# Mutating a nanobody at its interface with a BPSL0067 family protein

The starting design was a 125-residue nanobody (VHH) directed against a bacterial protein of the BPSL0067 family, whose sequence here may represent a single domain. All structures and binding outcomes below were predicted by computation, and none came from an assay.

Target sequence: MEGKPSVGTKQCVALVKFYAKAPASSLWREGAPVKGNMLLREGTAIATFVNGRYPNHASGNHAALYVGQDAGGIYVIDQWSKVNKIQARKLPFLGKNKHGGWADPSNNGDAFSVVE

Starting nanobody: QVQLVESGGGSVQAGGSLRLSCAASGQTSDIYQYGWFRQAPGKEREGVAALTASDGITYYADSVKGRFTVSLDNAKNTVYLQMNSLKPEDTALYYCAALTSRRGSRDGLNAYDYWGQGTQVTVSA

Backbone model:
């Protein structure tokens, strides 16, 4: 990661900025956790955060548009550099890793919070 | 089937308080989450507050966080919305809703199944 930004992270941010009318990701702040929050409207901007902020050039972060959730995970619309297209996906609830942080945060529904 | 009846709406001056009630009846043991929603004229319905029945975990819209409190009296099957520090922007028709489905290939898209008729809250300057 040193010296090179993640292309996937930039594409997922671009989708959120365009469709959710979100500001630059450096201005994002971590809102409420997504899991269990059945109030969230389809199209709400959501992302993984580190210490309440969205790191601009780190790998392992992801942003998406919220669609819904069930007991097993969240449904999102997102965009990855590898796929280079908008797609609907389910991000399962994977729980925590051995250090108490979220396992595989960019693919883990537990790790997502509302973008504020 | 679940029935929801809201009460406690009314008119109040800015800075005032109101408590809304939502009495649930029918198959209330099937309720996973209670929600409060509101709709002002010319605007889309928006989520205000929610409470998960099994563990009491609550969720709030940013616009009401710190001012509104949702709570549940399990013995009465009644959910409350305590609204403090009311602003004119809080003026709306407030709805109670219940979500009974927690699983399914497509039903996790945040559709609340049951809705009350709504109770009007009007906050004057």
């Amino acid at each position: 990661m040193e010296g090179k930004p993640s292309v996937g992270t930039k594409q997922c941010v671009a989708l959120v900025k365009f469709y959710a009318k979100a500001p630059a990701s450096s201005l994002w702040r971590e809102g409420a956790p997504v899991k269990g929050n059945m109030l969230l409207r389809e199209g709400t901007a959501i992302a993984t955060f580190v210490n309440g902020r969205y790191p601009n050039h780190a790998s392992g972060n992801h942003a998406a548009l919220y669609v819904g959730q069930d007991a097993g995970g969240i449904y999102v619309i997102d965009q990855w550099s590898k796929v280079n297209k908008i797609q609907a996906r389910k991000l399962p609830f994977l729980g925590k890793n051995k250090h108490g942080g979220w396992a595989d945060p960019s693919n883990n529904g537990d790790a997502f919070s509302v973008v504020e | 089937q679940v029935q929801l009846v809201e009460s406690g709406g009314g008119s109040v001056q800015a800075g005032g308080s109101l408590r809304l009630s939502c009495a649930a009846s029918g198959q209330t043991s099937d309720i996973y989450q209670y929600g409060w929603f509101r709709q002002a004229p010319g605007k889309e319905r928006e989520g205000v507050a929610a409470l998960t029945a099994s563990d009491g975990i609550t969720y709030y819209a940013d616009s009401v966080k710190g001012r509104f409190t949702v709570s549940l009296d399990n013995a009465k099957n009644t959910v409350y919305l305590q609204m403090n520090s009311l602003k004119p922007e809080d003026t709306a028709l407030y709805y109670c809703a219940a979500l009974t489905s927690r699983r399914g290939s497509r039903d996790g898209l945040n559709a609340y199944d049951y809705w009350g008729q709504g109770t009007q809250v009007t906050v004057s300057a």

Residues are numbered sequentially along each chain, without an antibody numbering scheme. The nanobody sat against a target loop running from Gly36 to Arg41. Its Tyr32, Gln33, Leu99 and Tyr112 gathered around target Met38, while its Phe37 and Ala50 met target Leu39. Gln33 and Tyr59 hydrogen-bonded to the loop's backbone, and CDR3 reached target Tyr66 and Tyr75 on neighbouring strands. In the framework, Glu44 formed a salt bridge with target Arg41, and Asp62 lay near the like-charged target Glu116.

Each variant was made from, and compared with, the best design so far, called the template.

## 1. Asn110Glu

Asn110 in CDR3 rested against target Tyr66 and hydrogen-bonded to it. The Asn110Glu variant was predicted to bind about as tightly as the template and was not retained. The glutamate found no stable partner, while the binder's Tyr59 gained a hydrogen bond to the backbone of target Lys35. The asparagine's contact was apparently dispensable or offset.

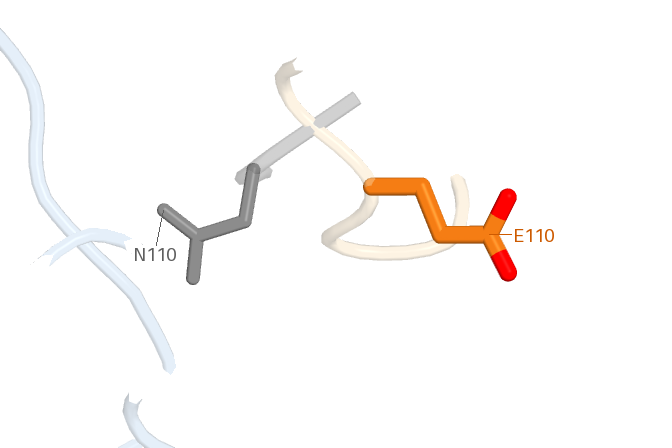
Asn110Glu, with the old binder superposed on the new pose, the old side chain gray and the new one orange; target residues, otherwise blue, lie too far away to be drawn. Dashes in these pictures mark polar contacts in a single prediction; the description keeps to bonds found in a majority of the models.

## 2. Tyr112Phe

Tyr112 in CDR3 lay against target Met38. In the model, Tyr112Phe looked like neither a better nor a worse binder, so the template stood. Phenylalanine kept the methionine contact, and the binder's Arg106 came to rest on target Tyr75. The ring, which suits a flexible, nonpolar methionine, probably mattered more than the hydroxyl.

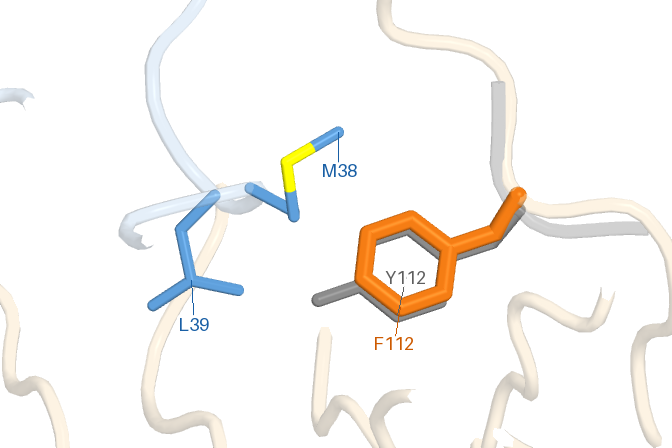
Tyr112Phe beside target Met38 and Leu39.

## 3. Gln33Met/Gly104Leu

Gln33 in CDR1 contacted target Met38 and hydrogen-bonded to the backbone of Gly36 and Met38, whereas Gly104 in CDR3 only grazed target Asp70 and Tyr75. The predicted effect of Gln33Met/Gly104Leu on binding was strongly negative, and the pair was discarded. No reliable pose emerged. Methionine cannot reproduce the amide's hydrogen bonds, a plausible cause, although neither mutation was tested separately.

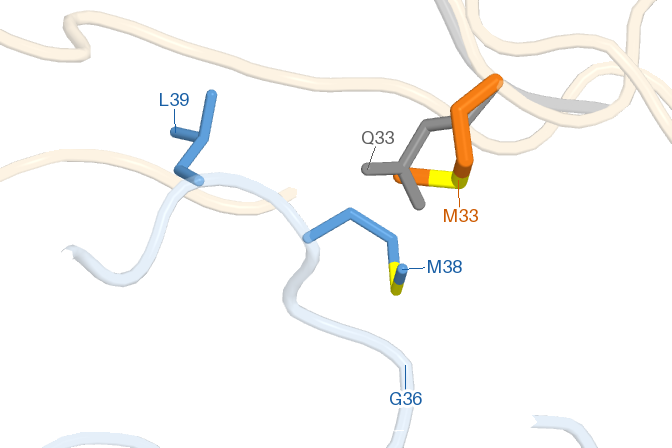
Gln33Met, superposed on the template's pose, with target Gly36, Met38 and Leu39.

## 4. Tyr59Asn

Tyr59 in CDR2 covered target Gly36 and Asn37 and hydrogen-bonded to the Gly36 backbone. Taken alone, Tyr59Asn was expected to bind far less tightly than the template, and it was dropped. The variant could not be placed with confidence. A glycine leaves the target backbone exposed to a flat ring, and asparagine presumably lacked the surface and reach to replace tyrosine there.

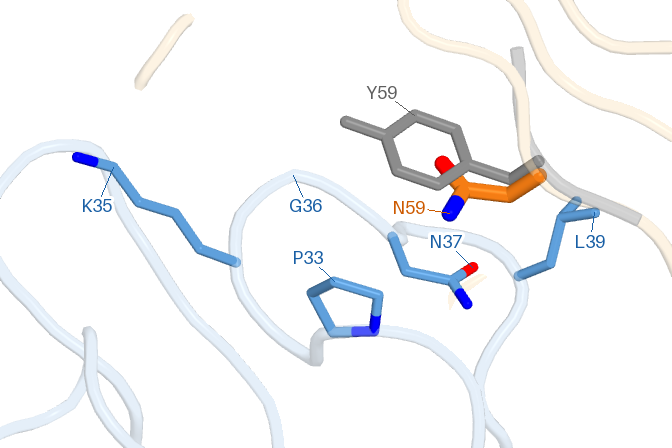
Tyr59Asn near target Lys35, Gly36, Asn37 and Leu39.

## 5. Asn110Gly

This mutation removed the side chain with which Asn110 touched and hydrogen-bonded to target Tyr66. The computed Asn110Gly variant looked about as good a binder as the template, which was kept. Glycine made no lasting contact. Since glutamate had also been tolerated, this position seemed to contribute little.

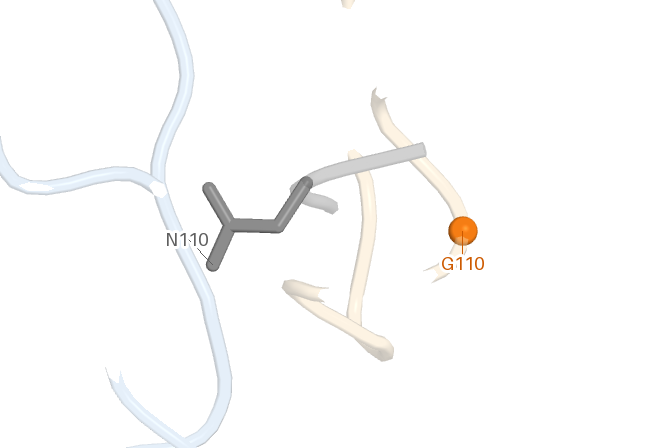
Asn110Gly, with the old binder superposed on the new pose and no target residue near enough to draw.

## 6. Tyr112Thr

Threonine replaced the Tyr112 ring that adjoined target Met38. The modelled effect on binding was sharply negative, and the template remained. The complex had no dependable pose. Given that phenylalanine had sufficed, the short, branched threonine probably offered too little surface to enclose the methionine.

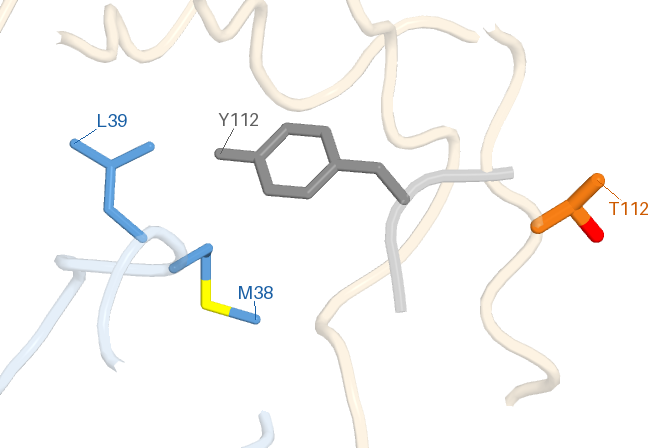
Tyr112Thr, superposed on the template's pose, with target Met38 and Leu39.

## 7. Gly108Ser

Gly108 in CDR3 had no persistent contact with the target. The Gly108Ser variant was predicted to bind more tightly and became the template. Serine settled against target Leu39. Elsewhere, the binder's Arg106 and Asp107 formed salt bridges with target Glu2 and Arg41, respectively, and Tyr59 hydrogen-bonded to the backbone of target Lys35. These scattered gains suggested that the small side chain helped partly by reseating CDR3.

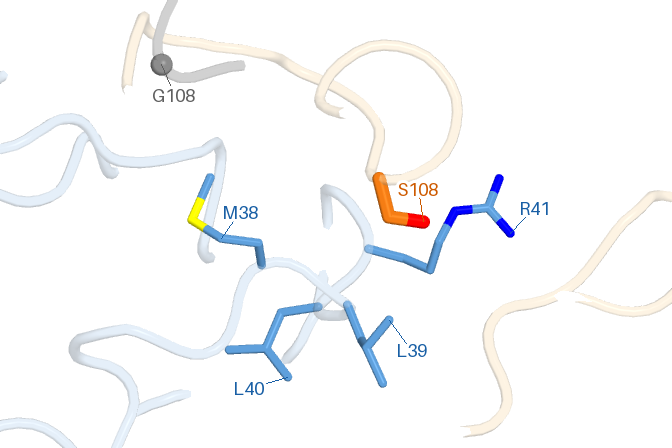
Gly108Ser, with the old binder superposed on the new pose, beside target Met38, Leu39, Leu40 and Arg41.

## 8. Tyr59Ile/Tyr112Glu

Tyr59 now hydrogen-bonded to the backbone of target Lys35 and Gly36 while covering Gly36 and Asn37, and Tyr112 touched target Met38 and Leu39. Tyr59Ile/Tyr112Glu looked like a much worse binder in the prediction and was rejected. Its placement was unresolved. Either mutation could have been responsible, since isoleucine has no hydrogen-bonding group and glutamate brings a charge to a nonpolar patch.

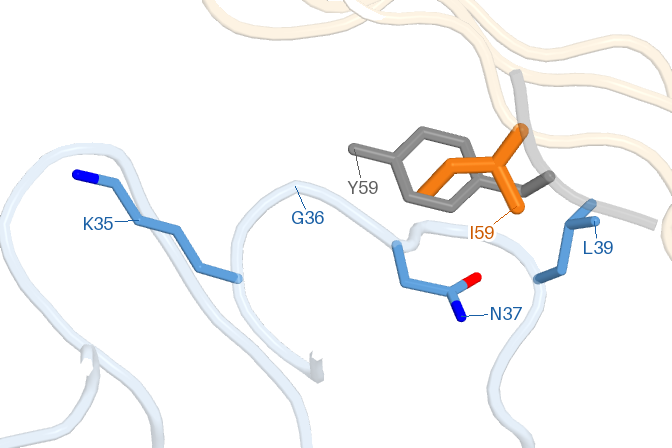
Tyr59Ile near target Lys35, Gly36, Asn37 and Leu39.

## 9. Arg102Ile/Tyr112Phe

Arg102 in CDR3 hydrogen-bonded to the backbone of target Asp70 and leaned on Ala71, while Tyr112 met target Met38 and Leu39. The computed effect of Arg102Ile/Tyr112Phe on binding was negative, leaving the template unchanged. Ile102 touched Asp70 and Ala71 without the hydrogen bond, Phe112 kept only Met38, and the salt bridges to target Glu2 and Arg41 disappeared. Suspicion fell on the arginine's removal, though Tyr112Phe had proved neutral only in an earlier template.

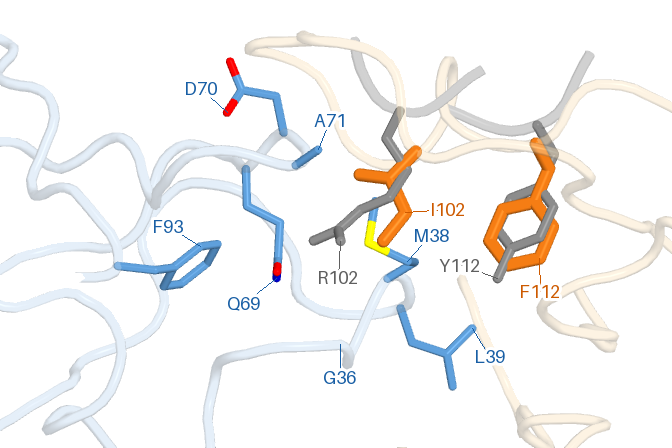
Arg102Ile/Tyr112Phe with target Met38, Leu39, Asp70 and Ala71.

## 10. Ala50Pro/Tyr112Leu

Ala50 in CDR2 contacted target Leu39, and Tyr112 contacted both that residue and target Met38. The Ala50Pro/Tyr112Leu variant was expected to bind far more weakly than the template and was set aside. No credible pose was found. Proline may have distorted the binder's backbone, or leucine may have substituted poorly for an aromatic ring.

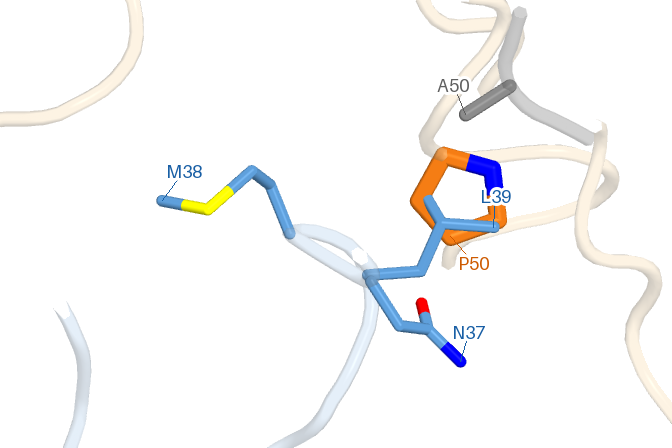
Ala50Pro, superposed on the template's pose, with target Asn37, Met38 and Leu39.

## 11. Arg102Gly

Here the side chain of Arg102, which reached target Ala71 and the Asp70 backbone, was removed with no accompanying mutation. Arg102Gly looked like a worse binder by computation and was not kept. The pose became uncertain. The arginine probably helped to hold CDR3 against this target loop, although glycine's flexibility may also have been costly.

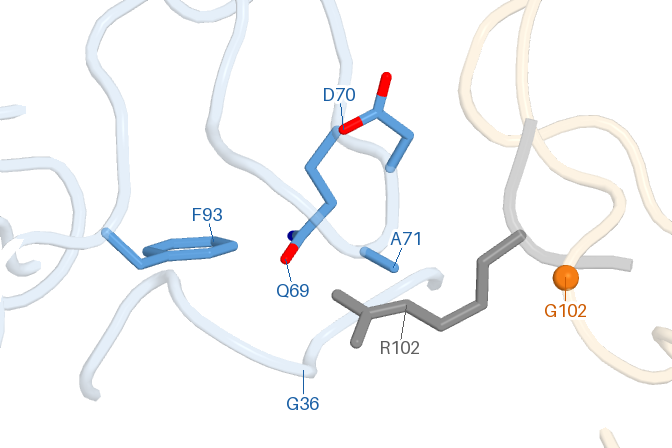
Arg102Gly near target Gln69, Asp70, Ala71 and Phe93.

## 12. Thr52Asn/Tyr59Val

In CDR2, Thr52 merely brushed target Gly36, whereas Tyr59 lay along target Lys35 to Asn37 and bonded to their stretch of backbone. The predicted effect of Thr52Asn/Tyr59Val on binding was strongly negative, so the template stayed. The model gave no trustworthy arrangement. Loss of the tyrosine was the likelier cause, in keeping with Tyr59Asn, but a contribution from Thr52Asn could not be excluded.

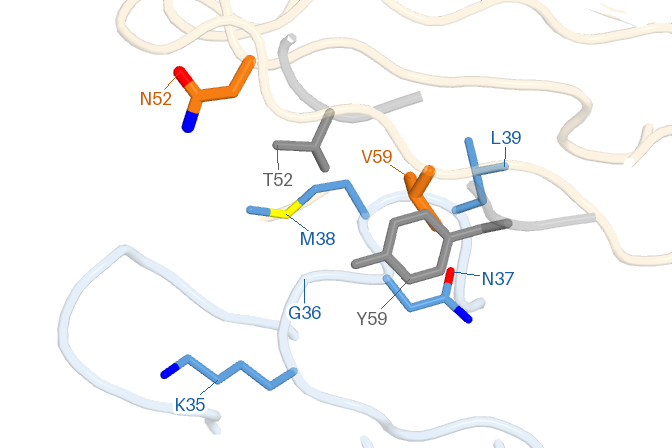
Thr52Asn/Tyr59Val near target Lys35, Gly36, Asn37, Met38 and Leu39.

## 13. Arg102Thr/Gly104Phe

Arg102 engaged target Asp70 and Ala71, and nearby Gly104 made glancing contact with target Gln69 and Asp70. The Arg102Thr/Gly104Phe variant was predicted to bind about as tightly as the template and did not replace it. Thr102 scarcely reached the target and the binder's Arg106 lost its salt bridge to target Glu2, but Phe104 lay against target Gly68 and Tyr75. New nonpolar contact on these strands may have compensated for the missing arginine.

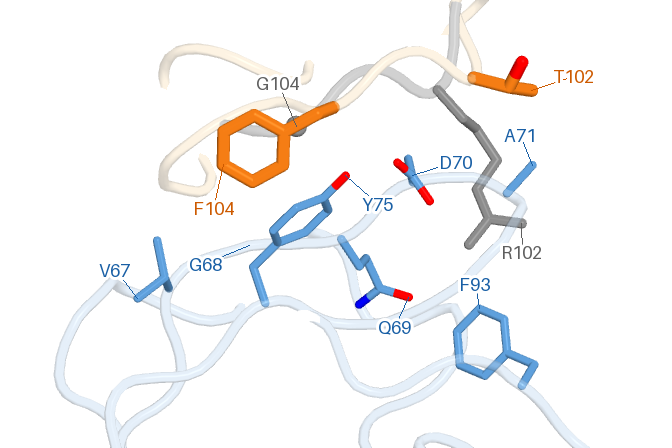
Arg102Thr/Gly104Phe with target Gly68, Gln69, Asp70, Ala71 and Tyr75.

## 14. Leu99Ile/Ser105Ile

Within CDR3, Leu99 contacted target Met38, and Ser105 only skimmed target Val67 and Gly68. Leu99Ile/Ser105Ile looked like a better binder in the model and was adopted as the template. Ile99 preserved the methionine contact, while Ile105 nestled against target Gly68 and Tyr75. The binder's Arg106 gained a backbone-to-backbone hydrogen bond with target Gln69, and Asp107 bonded to the backbone of target Glu42, despite their like charges.

Salt bridges from the binder's Glu44 to target Arg41, and from Arg106 to target Glu2 and Glu42, were lost. Nonpolar packing and backbone bonds apparently outweighed them, though the mutations' separate contributions remained unknown.

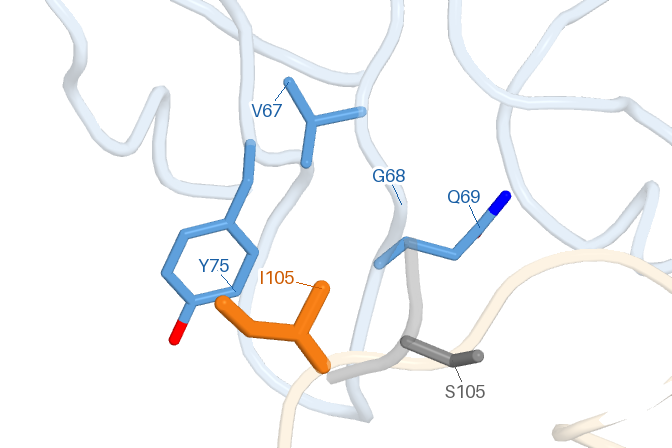
Ser105Ile against target Val67, Gly68, Gln69 and Tyr75.

## 15. Arg102Tyr/Ile105Lys

In this template, Arg102 rested on target Ala71, and Ile105 on target Gly68 and Tyr75. The modelled effect of Arg102Tyr/Ile105Lys on binding was negative, and neither mutation was carried forward. Tyr102 retained Ala71, but Lys105 kept only Tyr75. The binder's Ser108 gained contact with target Leu39 while losing Arg41 and its backbone bond to Met38, and Asp107 lost its bond to target Glu42. Lysine may have fitted the strand surface poorly, although the arginine's replacement could also have contributed.

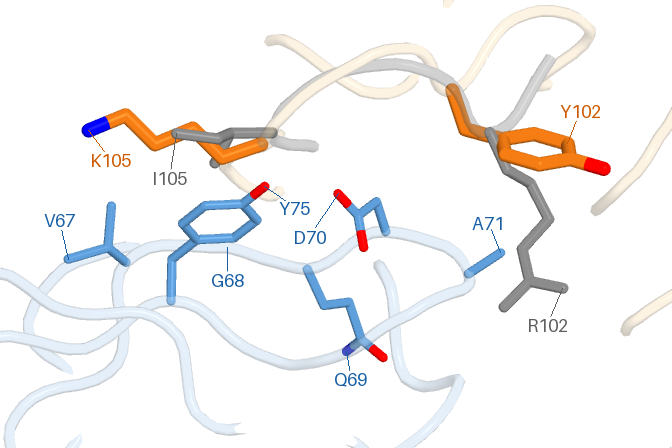
Arg102Tyr/Ile105Lys with target Gly68, Asp70, Ala71 and Tyr75.

## 16. Tyr32Met

Tyr32 in CDR1 by now touched target Gly36 and Met38 only lightly. Taken alone, Tyr32Met was expected to bind far less tightly than the template, and it was discarded. Methionine made no stable contact, the binder's Ile105 left target Gly68 and Tyr75, and Arg106 lost its backbone bond with target Gln69. The tyrosine's own contacts did not explain so large a loss; it may have supported the conformation of CDR3.

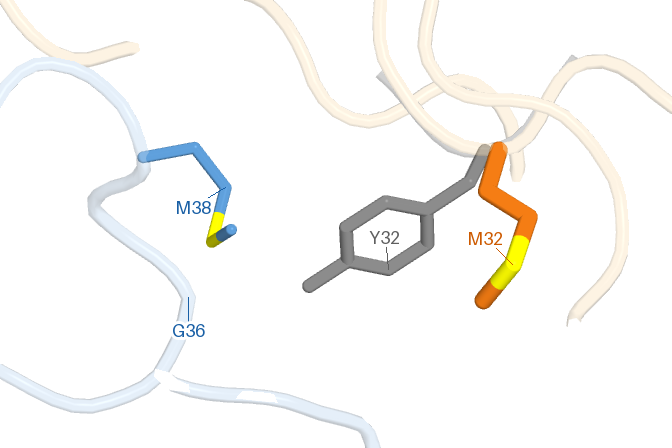
Tyr32Met near target Gly36 and Met38.

## 17. Asp107Thr/Ser108Gly

Asp107 hydrogen-bonded to the backbone of target Glu42, close to that residue's negative charge. Ser108 touched target Arg41 and made backbone-to-backbone hydrogen bonds with target Met38 and Leu40. Asp107Thr/Ser108Gly looked like a better binder in the prediction and became the template.

Thr107 hydrogen-bonded to target Tyr66 and the Leu40 backbone, and fitted against Glu42, Tyr66 and Gly68. Gly108 kept the backbone bonds, which need no side chain. The binder's Glu44 regained its salt bridge with target Arg41, while Tyr112 lost target Leu39. Exchanging a repulsive charge for a small, neutral hydrogen-bonding residue plausibly helped, though neither mutation was isolated.

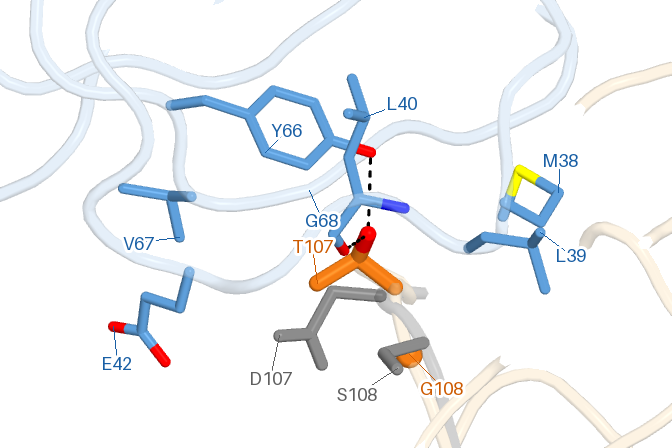
Asp107Thr/Ser108Gly with target Met38, Leu40, Glu42, Tyr66 and Gly68.

## 18. Gly108Arg

Gly108 was paired through its backbone with target Met38 and Leu40. The computed effect of Gly108Arg on binding was strongly negative, and the template was retained. The pose shifted, those bonds were lost, and the new arginine lay near the like-charged target Arg41. The binder's Arg102 gained a backbone bond with target Ala71, but Ile105 and Arg106 lost their hold on target Gly68, Tyr75 and Gln69. Bulk and repulsion probably displaced CDR3 from a site that had accommodated glycine and serine.

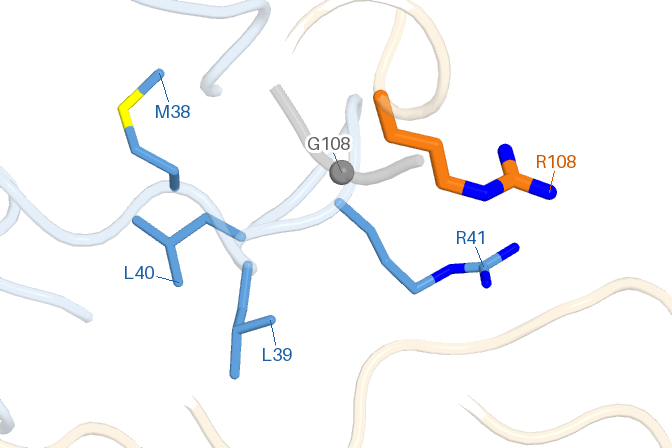
Gly108Arg beside target Met38, Leu39, Leu40 and Arg41.

## The final design and the target's preferences

The best design was variant 17, which differed from the start by Leu99Ile/Ser105Ile/Asp107Thr, position 108 having reverted to glycine. It was predicted to bind far better than the starting nanobody, with moderate confidence in the modelled interface.

Final nanobody: QVQLVESGGGSVQAGGSLRLSCAASGQTSDIYQYGWFRQAPGKEREGVAALTASDGITYYADSVKGRFTVSLDNAKNTVYLQMNSLKPEDTALYYCAAITSRRGIRTGLNAYDYWGQGTQVTVSA

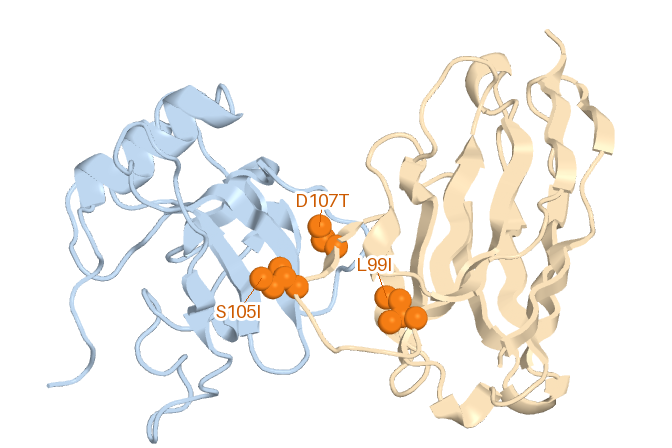
The final complex, with the target pale blue, the binder pale orange and side chains that differ from the start as orange spheres.

The predictions favored a binder that enclosed target Met38 and Leu39 with nonpolar surface and hydrogen-bonded to the surrounding backbone. That meant an aromatic ring at binder position 112, tyrosine at 59 and an aliphatic residue at 99. Gln33, Phe37 and Ala50 also lined this region, although none was tested alone, and Tyr32 was worth preserving despite its light contact.

On the adjoining target surface, the favored CDR3 carried a nonpolar residue at 105 against Gly68 and Tyr75, a small, neutral hydrogen-bonding residue at 107 between Leu40 and Tyr66, and glycine or serine at 108. Arginine was preferred at 102, near target Asp70 and Ala71, though threonine was tolerated alongside Phe104. Position 110 was permissive in the starting design.

The predictions argued against smaller, non-aromatic replacements at 59 and 112, a bulky positive residue at 108 beside target Arg41 and, more tentatively, lysine at 105 or an acid at 107 beside target Glu42. Salt bridges came and went among the improved designs, so close packing and backbone hydrogen bonds appeared to be the steadier guide.